# Side-chain requirements of a nanobody against adenylyl-sulfate kinase

The target is bacterial adenylyl-sulfate kinase: MDTVKRNVHPGFAVWITGLPASGKSTLGAALARQIRELGIDVTVLESDALRKIFSKQPRYDEQDREHFYGSLAFIGQVLTGHGISVIFDATANRRSYRDRARQQIPRFVEVFVDCPLEICIQRDPKGIYRKARAGEASHVPGVGAVYEPAENPDVVVHGHEDNPEEAAGRVIDVLVRKGYLTRIH

The starting binder is a nanobody, numbered sequentially along its chain: EVQLVESGGGTVQPGGSLRLSCEVSGTINDDNLLGWDRQAPGKQRELVATILDSGSTFYADSVKGRFAISRDKDKNTVYLEMNNLKPEDTAVYYCDVLNVLLVDIGGPPSWGQGTQVTVSS

Predicted starting complex, target first:
Amino acid sequence: MDTVKRNVHPGFAVWITGLPASGKSTLGAALARQIRELGIDVTVLESDALRKIFSKQPRYDEQDREHFYGSLAFIGQVLTGHGISVIFDATANRRSYRDRARQQIPRFVEVFVDCPLEICIQRDPKGIYRKARAGEASHVPGVGAVYEPAENPDVVVHGHEDNPEEAAGRVIDVLVRKGYLTRIH
Amino acid sequence: EVQLVESGGGTVQPGGSLRLSCEVSGTINDDNLLGWDRQAPGKQRELVATILDSGSTFYADSVKGRFAISRDKDKNTVYLEMNNLKPEDTAVYYCDVLNVLLVDIGGPPSWGQGTQVTVSS
């Protein structure tokens, strides 16, 4: 048991964006495990899980999404301010949603998981596209949402081609280059 | 906002054919999946077919080879050609639209009022 806690540096954040079923969660899990093996506290914030907690009756329109992702960014800011690193596993379709987190979290890396939509749907390893169609809502105002990819992502991962462990290693290399993480041998 | 109006349902004998139509009112973009779901009495709604803006199609295993989904972008209409119909195809058929970006946060599709298909002798 530790009797003295050293002054800890602020945590870092990694935002993993991309289409649903692109490989975001697989990369996020591999990254979290590799970071934890280095002795770093990290938690994964998954938009799917948190959405269920935040609202019983979501509208899914742009204003609702802006509020949700702003709340997610705020949670990340609080955690990193206390030395806990964060992986955001969230499409967050507008650049502004992800940029809000970047503005609030000084030690920030953006990862784009690039996977063509056809492949995302064909693979759908967790059945999320299938499960979404089993829902009960008949009218959803968010139909017009569009995806805005990162203009200058720190890392690009090809979710249908790349090995997730190797891709996580590339993200860790970026964290080291930016001085957010120090590899000890 | 999008409105979906299905038509073309009816009663047919086993082995028969029907063509369903879905008129889509409103704006659809590249991140939308159009499709058909069905719901038999007492059962959960299930996916039948999906068509992407690219023209790529996906089918449930139970209808593969018998059903064909297509889209006329100029008329903003989605079709489902149903051939070799079986009694187990009896259901209310719903046209739907799913924005793929909402899937990440648990968002469901929007769908129309449905059209009844009955396969009986």

In the starting complex, the nanobody's long CDR3 loop reaches among target residues Pro20, Ser47, Tyr60 and Thr91. CDR2 rests on the target helix carrying Glu118 and Ile121, CDR1 follows the target loop from Val143 to Tyr147, and the framework meets target Arg133. All complexes here are modelled, and all binding outcomes are predicted from them rather than measured.

Each round changes the current lead, the best binder so far, and is judged against it.

## CDR2 and the Ile121 helix

With Leu52Ala in round 1, the binder's predicted hold on the target loosens greatly. Leu52 lies against target Leu117, Glu118 and Ile121, whereas the alanine variant has no reliable bound pose. A methyl group is probably too short to cover this largely nonpolar patch.

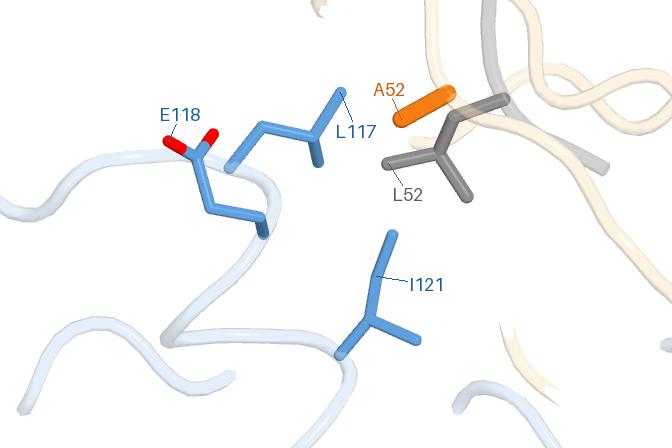
Leu52Ala is shown with the old side chain in gray, the new one in orange, and target Leu117, Glu118 and Ile121 in blue. The close-ups each come from a single predicted structure, whose polar contacts are dashed; some don't hold up in repeat predictions, and the text doesn't count them.

With Leu52Tyr in round 2, the binder is expected to bind far less avidly. Again the complex cannot be modelled with confidence. Since a smaller and a larger residue both do badly, the helix seems to need a close fit, which a rigid aromatic ring may overshoot.

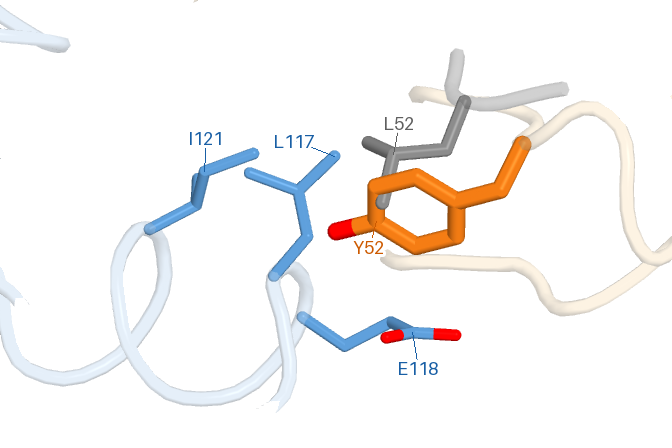
Leu52Tyr appears beside target Leu117, Glu118 and Ile121.

## CDR1, CDR3 and the target loops

Swapping in Asn29Phe in round 3 leaves a weaker predicted binder. Asn29 hydrogen-bonds to the backbone of target Gly144 and Ala145, while phenylalanine only leans on Gly144. Binder Asn32 also loses its bond to target Val143. Contacts gained elsewhere apparently do not repay the loss of these polar links.

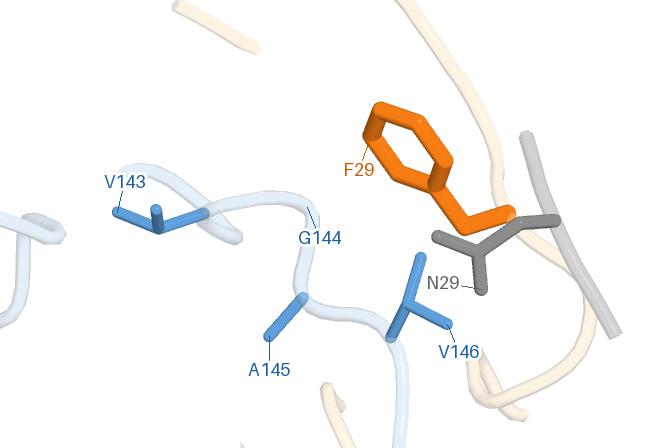
Asn29Phe is drawn along the target loop from Val143 to Val146.

Round 4 combines Leu33Glu, Pro108Asp and Ser110Val, and computed binding moves sharply downward. In the current lead, Leu33 touches target Ile121 and Tyr129, Pro108 touches target Tyr60 and Val140, and Ser110 bonds to the Val140 backbone. The variant has no dependable pose. Placing charges on nonpolar surfaces and removing a hydroxyl could each contribute.

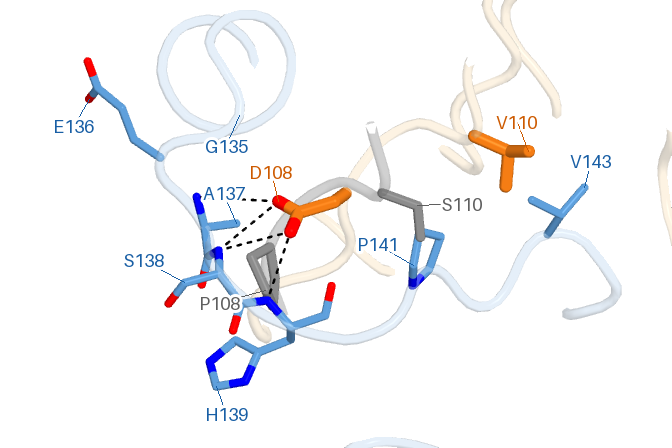
Pro108Asp and Ser110Val are shown with target Gly135 to His139, Pro141 and Val143.

In round 5, the modelled grip of the variant with Ser56Arg and Ile105Glu loosens severely. Ser56 only grazes target Glu118, but Ile105 nestles among target Arg51, Tyr60, Arg65 and Phe68. No convincing complex emerges. Despite its arginines, this pocket may prefer a hydrocarbon side chain, although the two changes cannot be separated.

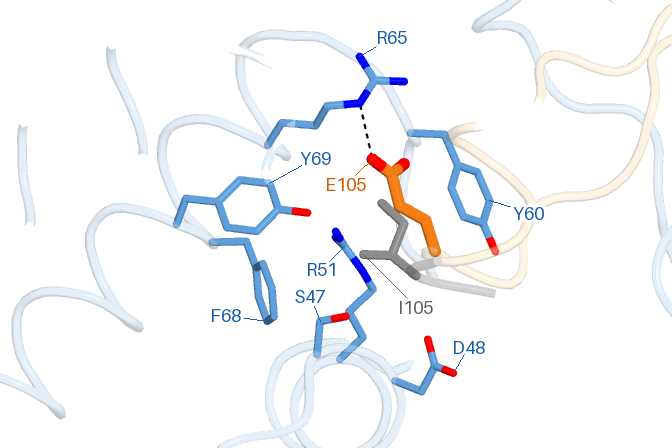
Ile105Glu is shown among target residues including Arg51, Tyr60, Arg65 and Phe68.

With Asp31Tyr in round 6, the predicted hold tightens. Aspartate offers a hydrogen bond to the backbone of target Tyr147, whereas tyrosine lies against target Leu19, Val146 and Tyr147. The ring plausibly buries nonpolar surface that the short acid leaves open. Binder Asp104 and Ile105 also gain contact with target Tyr69. This variant becomes the current lead.

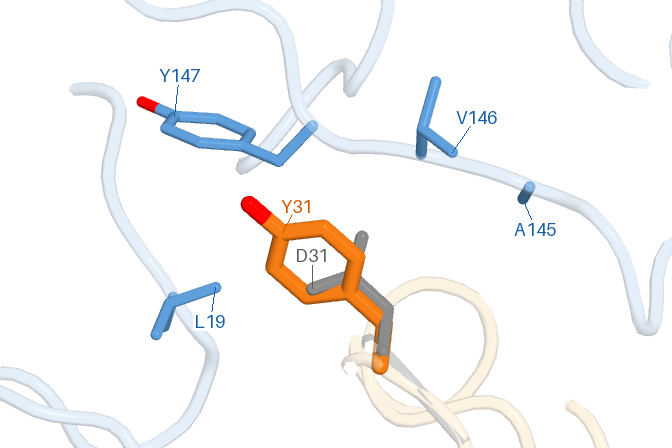
Asp31Tyr faces target Leu19, Ala145, Val146 and Tyr147.

## CDR3 around Tyr129, Arg133 and Tyr147

With Asp96Val and Val100Ala in round 7, the binder may well bind more avidly, according to the model. Position 96 trades a salt bridge with target Arg133 for packing against the same residue, and Ala100 keeps valine's contacts with target Leu117 and Tyr129. Binder Trp36 and Arg45 gain hydrogen bonds to Arg133, suggesting that the arginine settles better against the framework. Neither change is isolated, and both are carried forward.

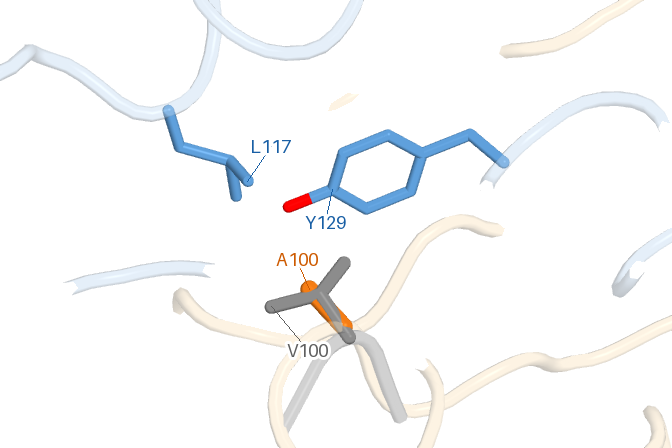
Val100Ala is drawn with target Leu117 and Tyr129.

Introducing Asn99Ile and Ala100Tyr in round 8 is predicted to leave a much weaker binder. Asn99 bonds to the backbone of target Val143 and Ala145, which an isoleucine side chain cannot do. Tyrosine may also crowd target Leu117 and Tyr129, where alanine fits. With no trustworthy pose for the variant, either explanation remains possible.

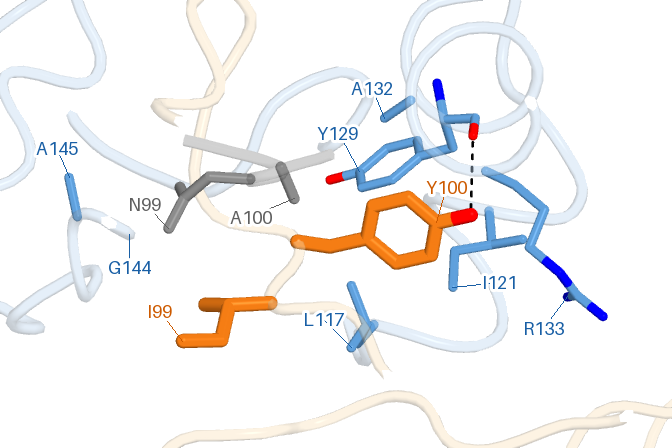
Asn99Ile and Ala100Tyr appear with target residues including Leu117, Tyr129, Gly144 and Ala145.

Per the model, binding after Leu33Glu and Pro109Ser in round 9 falls far below that of the current lead. There, Leu33 touches target Ile121 and Pro109 rests on target Arg133 and Gly135; the variant's placement is uncertain. Leu33Glu is shared with round 4, which casts suspicion on a charge beside Ile121, though losing proline's rigidity could also matter.

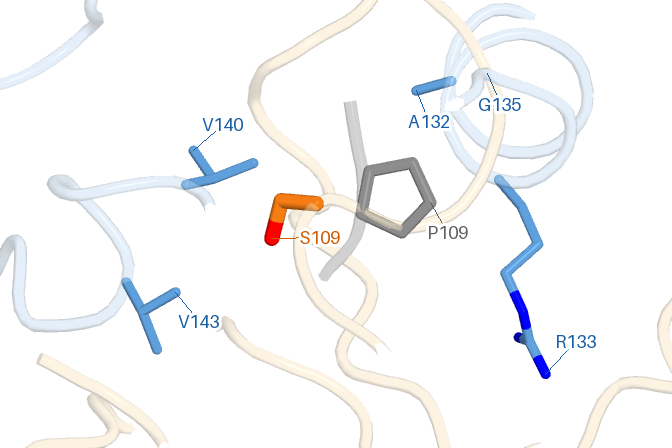
Pro109Ser, laid onto the earlier design's pose, is shown near target Ala132, Arg133, Gly135, Val140 and Val143.

Round 10 brings Ser54Tyr, Leu101Ala and Gly107Ala, and the variant's computed grip tightens. Position 54 only brushes target Glu118, before and after. Ala101 largely gives up leucine's packing with target Asn93 and Ala145 to Tyr147, while Ala107 settles on target Tyr60, which glycine scarcely reaches. The binder's N-terminus also engages target Pro141 and Gly142. A small readjustment of CDR3 may underlie the gain, but no single change can be credited. All three enter the current lead.

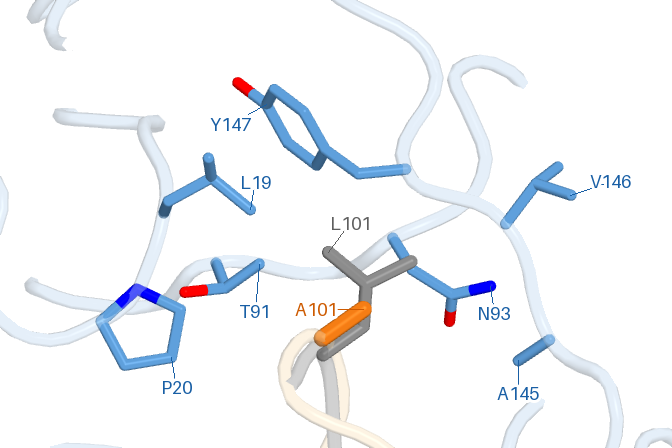
Leu101Ala is shown with target residues including Pro20, Asn93, Val146 and Tyr147.

## CDR1 and CDR2 on the flanks of the site

With Tyr31Asn, Asn32Tyr and Val96Asp in round 11, the predicted hold loosens greatly. Asn31 merely skims the target patch of Leu19, Val146 and Tyr147 that tyrosine covers. Tyr32 lacks asparagine's bond to the target Val143 backbone, and Asp96 gives up packing on target Arg133 without recovering the original salt bridge. Each loss may contribute.

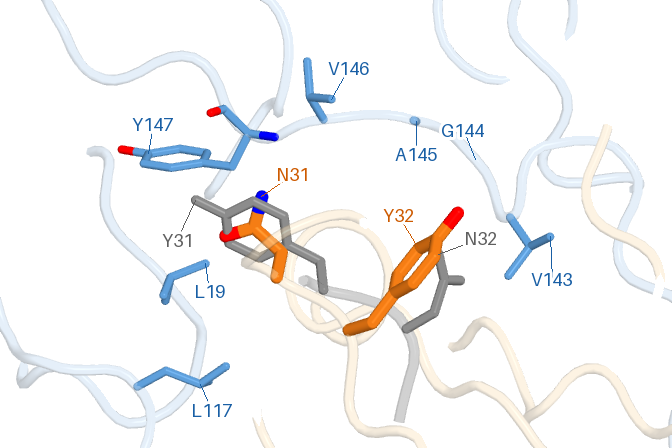
Tyr31Asn and Asn32Tyr are drawn with target Leu19, Leu117 and Val143 to Tyr147.

With Asn32Asp alone in round 12, the binder is expected to bind far less avidly. Aspartate still touches target Val143, but the hydrogen bond moves from that residue's backbone to that of Gly144, and binder Val2 loses target Gly142. The two side chains are similar in shape, so the added charge or the missing amide donor is the likely cause.

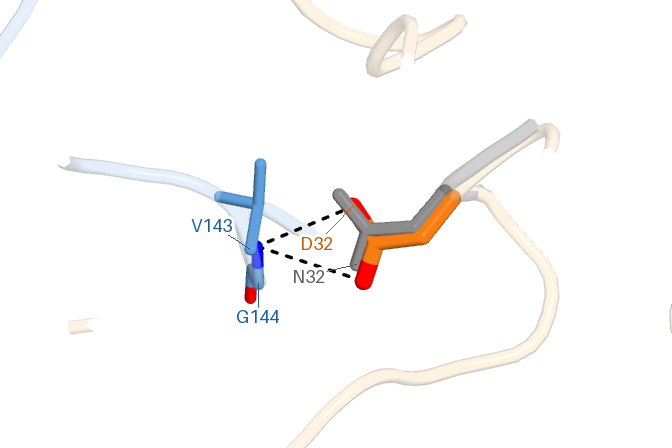
Asn32Asp sits beside target Val143 and Gly144.

Swapping in Thr27Arg, Leu52Met and Ser56Pro in round 13 leaves a far weaker binder in the model. Position 27 stays at the fringe, near target Gly144. Met52 keeps target Ile121 but loses Glu118, and proline removes the hydrogen bond that Ser56 now makes to Glu118. Release of CDR2 from this glutamate is a plausible explanation.

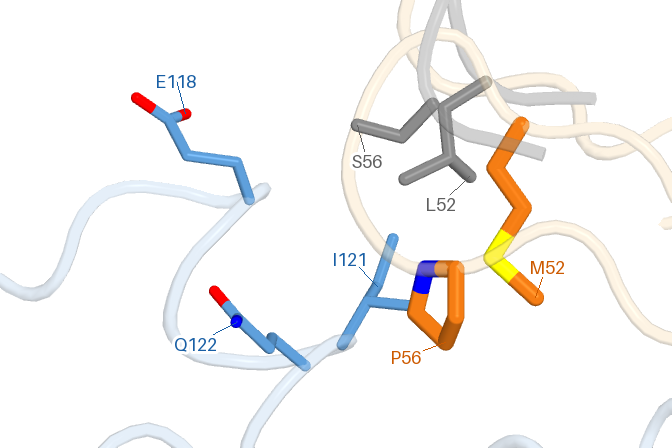
Leu52Met and Ser56Pro face target Glu118, Ile121 and Gln122.

After Ser56Ile in round 14, modelled binding moves downward. Isoleucine replaces the hydrogen bond to target Glu118 with simple packing. A hydroxyl presumably suits a carboxylate better than a branched hydrocarbon does.

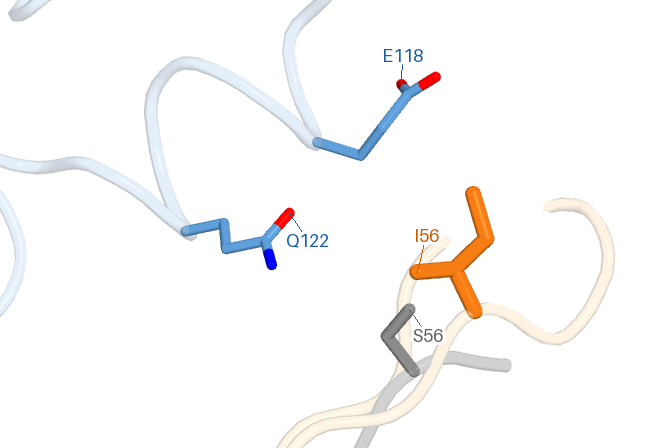
Ser56Ile is shown next to target Glu118 and Gln122.

In round 15, the predicted grip of the variant with Tyr31Trp and Leu52Gly loosens sharply. Tryptophan reproduces tyrosine's contacts with target Leu19, Val146 and Tyr147, whereas glycine abandons target Glu118 and Ile121. Together with round 1, this points to position 52, without proving tryptophan harmless.

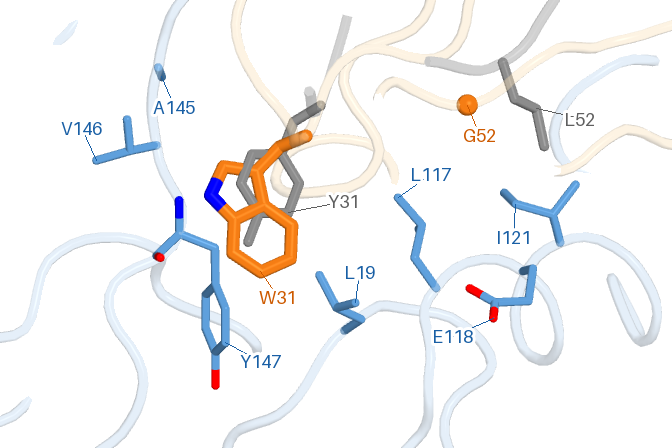
Tyr31Trp and Leu52Gly appear with target residues including Leu19, Glu118, Ile121 and Tyr147.

With Asp30Met in round 16, the computed hold loosens. Both residues make only glancing contact with target Leu117, so local contacts do not explain the result. The binder's N-terminus shifts off target Pro141 and Gly142, but the connection is unclear.

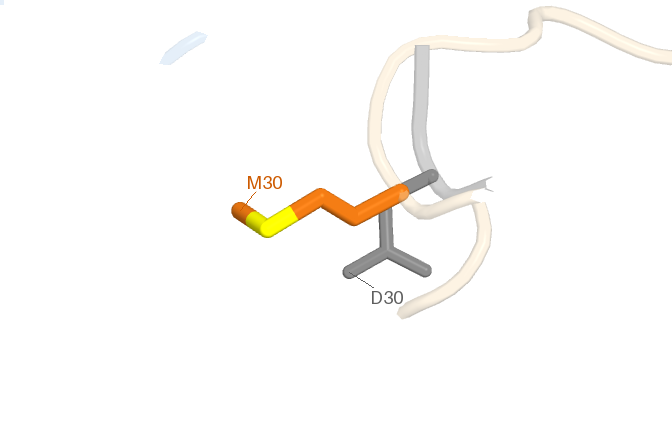
Asp30Met is shown with no target residue close enough to draw.

## The tip of CDR3

With Asp104Ser in round 17, the binder is predicted to bind much less avidly. Asp104 lies against target Pro20 and Thr91, hydrogen-bonds to target Ser47 and Thr91, and pairs its backbone with that of target Asp48. Serine retains only the Pro20 contact, and the binder's pose shifts. The carboxylate probably anchors the loop through a network that a short hydroxyl cannot span.

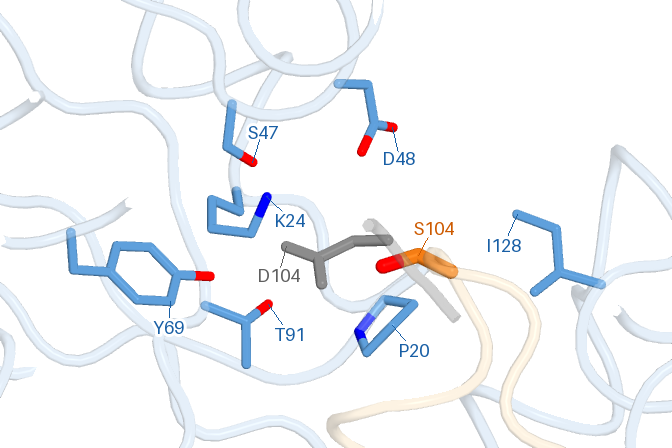
Asp104Ser is drawn among target residues including Pro20, Lys24, Ser47, Asp48 and Thr91.

## The interface as a whole

The best design is the lead from round 10, which carries Asp31Tyr, Ser54Tyr, Asp96Val, Val100Ala, Leu101Ala and Gly107Ala. Its interface is modelled with confidence, and its predicted binding is far better than that of the starting nanobody.

Its sequence is: EVQLVESGGGTVQPGGSLRLSCEVSGTINDYNLLGWDRQAPGKQRELVATILDYGSTFYADSVKGRFAISRDKDKNTVYLEMNNLKPEDTAVYYCVVLNAALVDIGAPPSWGQGTQVTVSS

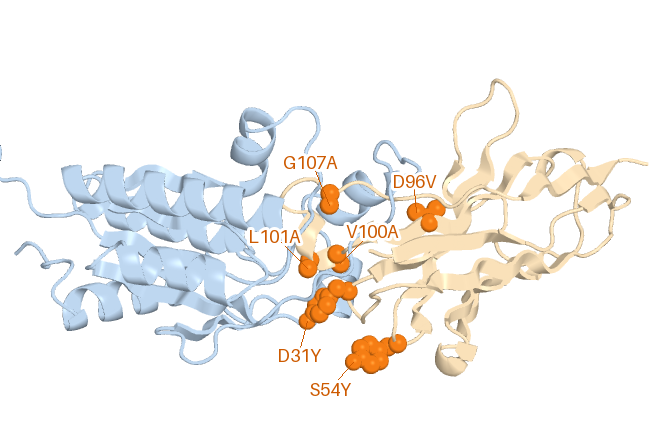
The final complex shows the target in pale blue, the binder in pale orange, and side chains that differ from the start as orange spheres.

The predictions favor a binder that keeps specific polar anchors: aspartate at 104 for target Ser47 and Thr91, asparagines at 29, 32 and probably 99 for the target backbone from Val143 to Ala145, and serine at 56 for target Glu118. Around these they favor closely fitted nonpolar contacts, with leucine at 52 on the Ile121 helix and tyrosine at 31 over target Leu19, Val146 and Tyr147. On the weaker evidence of combined changes, they also favor binder Leu33, Ile105 and Val96, and alanines at 100, 101 and 107.

The predictions argue against shrinking or enlarging binder Leu52, charging position 32, shortening Asp104, and exchanging the hydrogen-bonding asparagines or Ser56 for hydrophobic residues. Acids at 33 and 105 and bulk at 100 are also suspect, and methionine at 30 is disfavored for reasons the contacts do not reveal.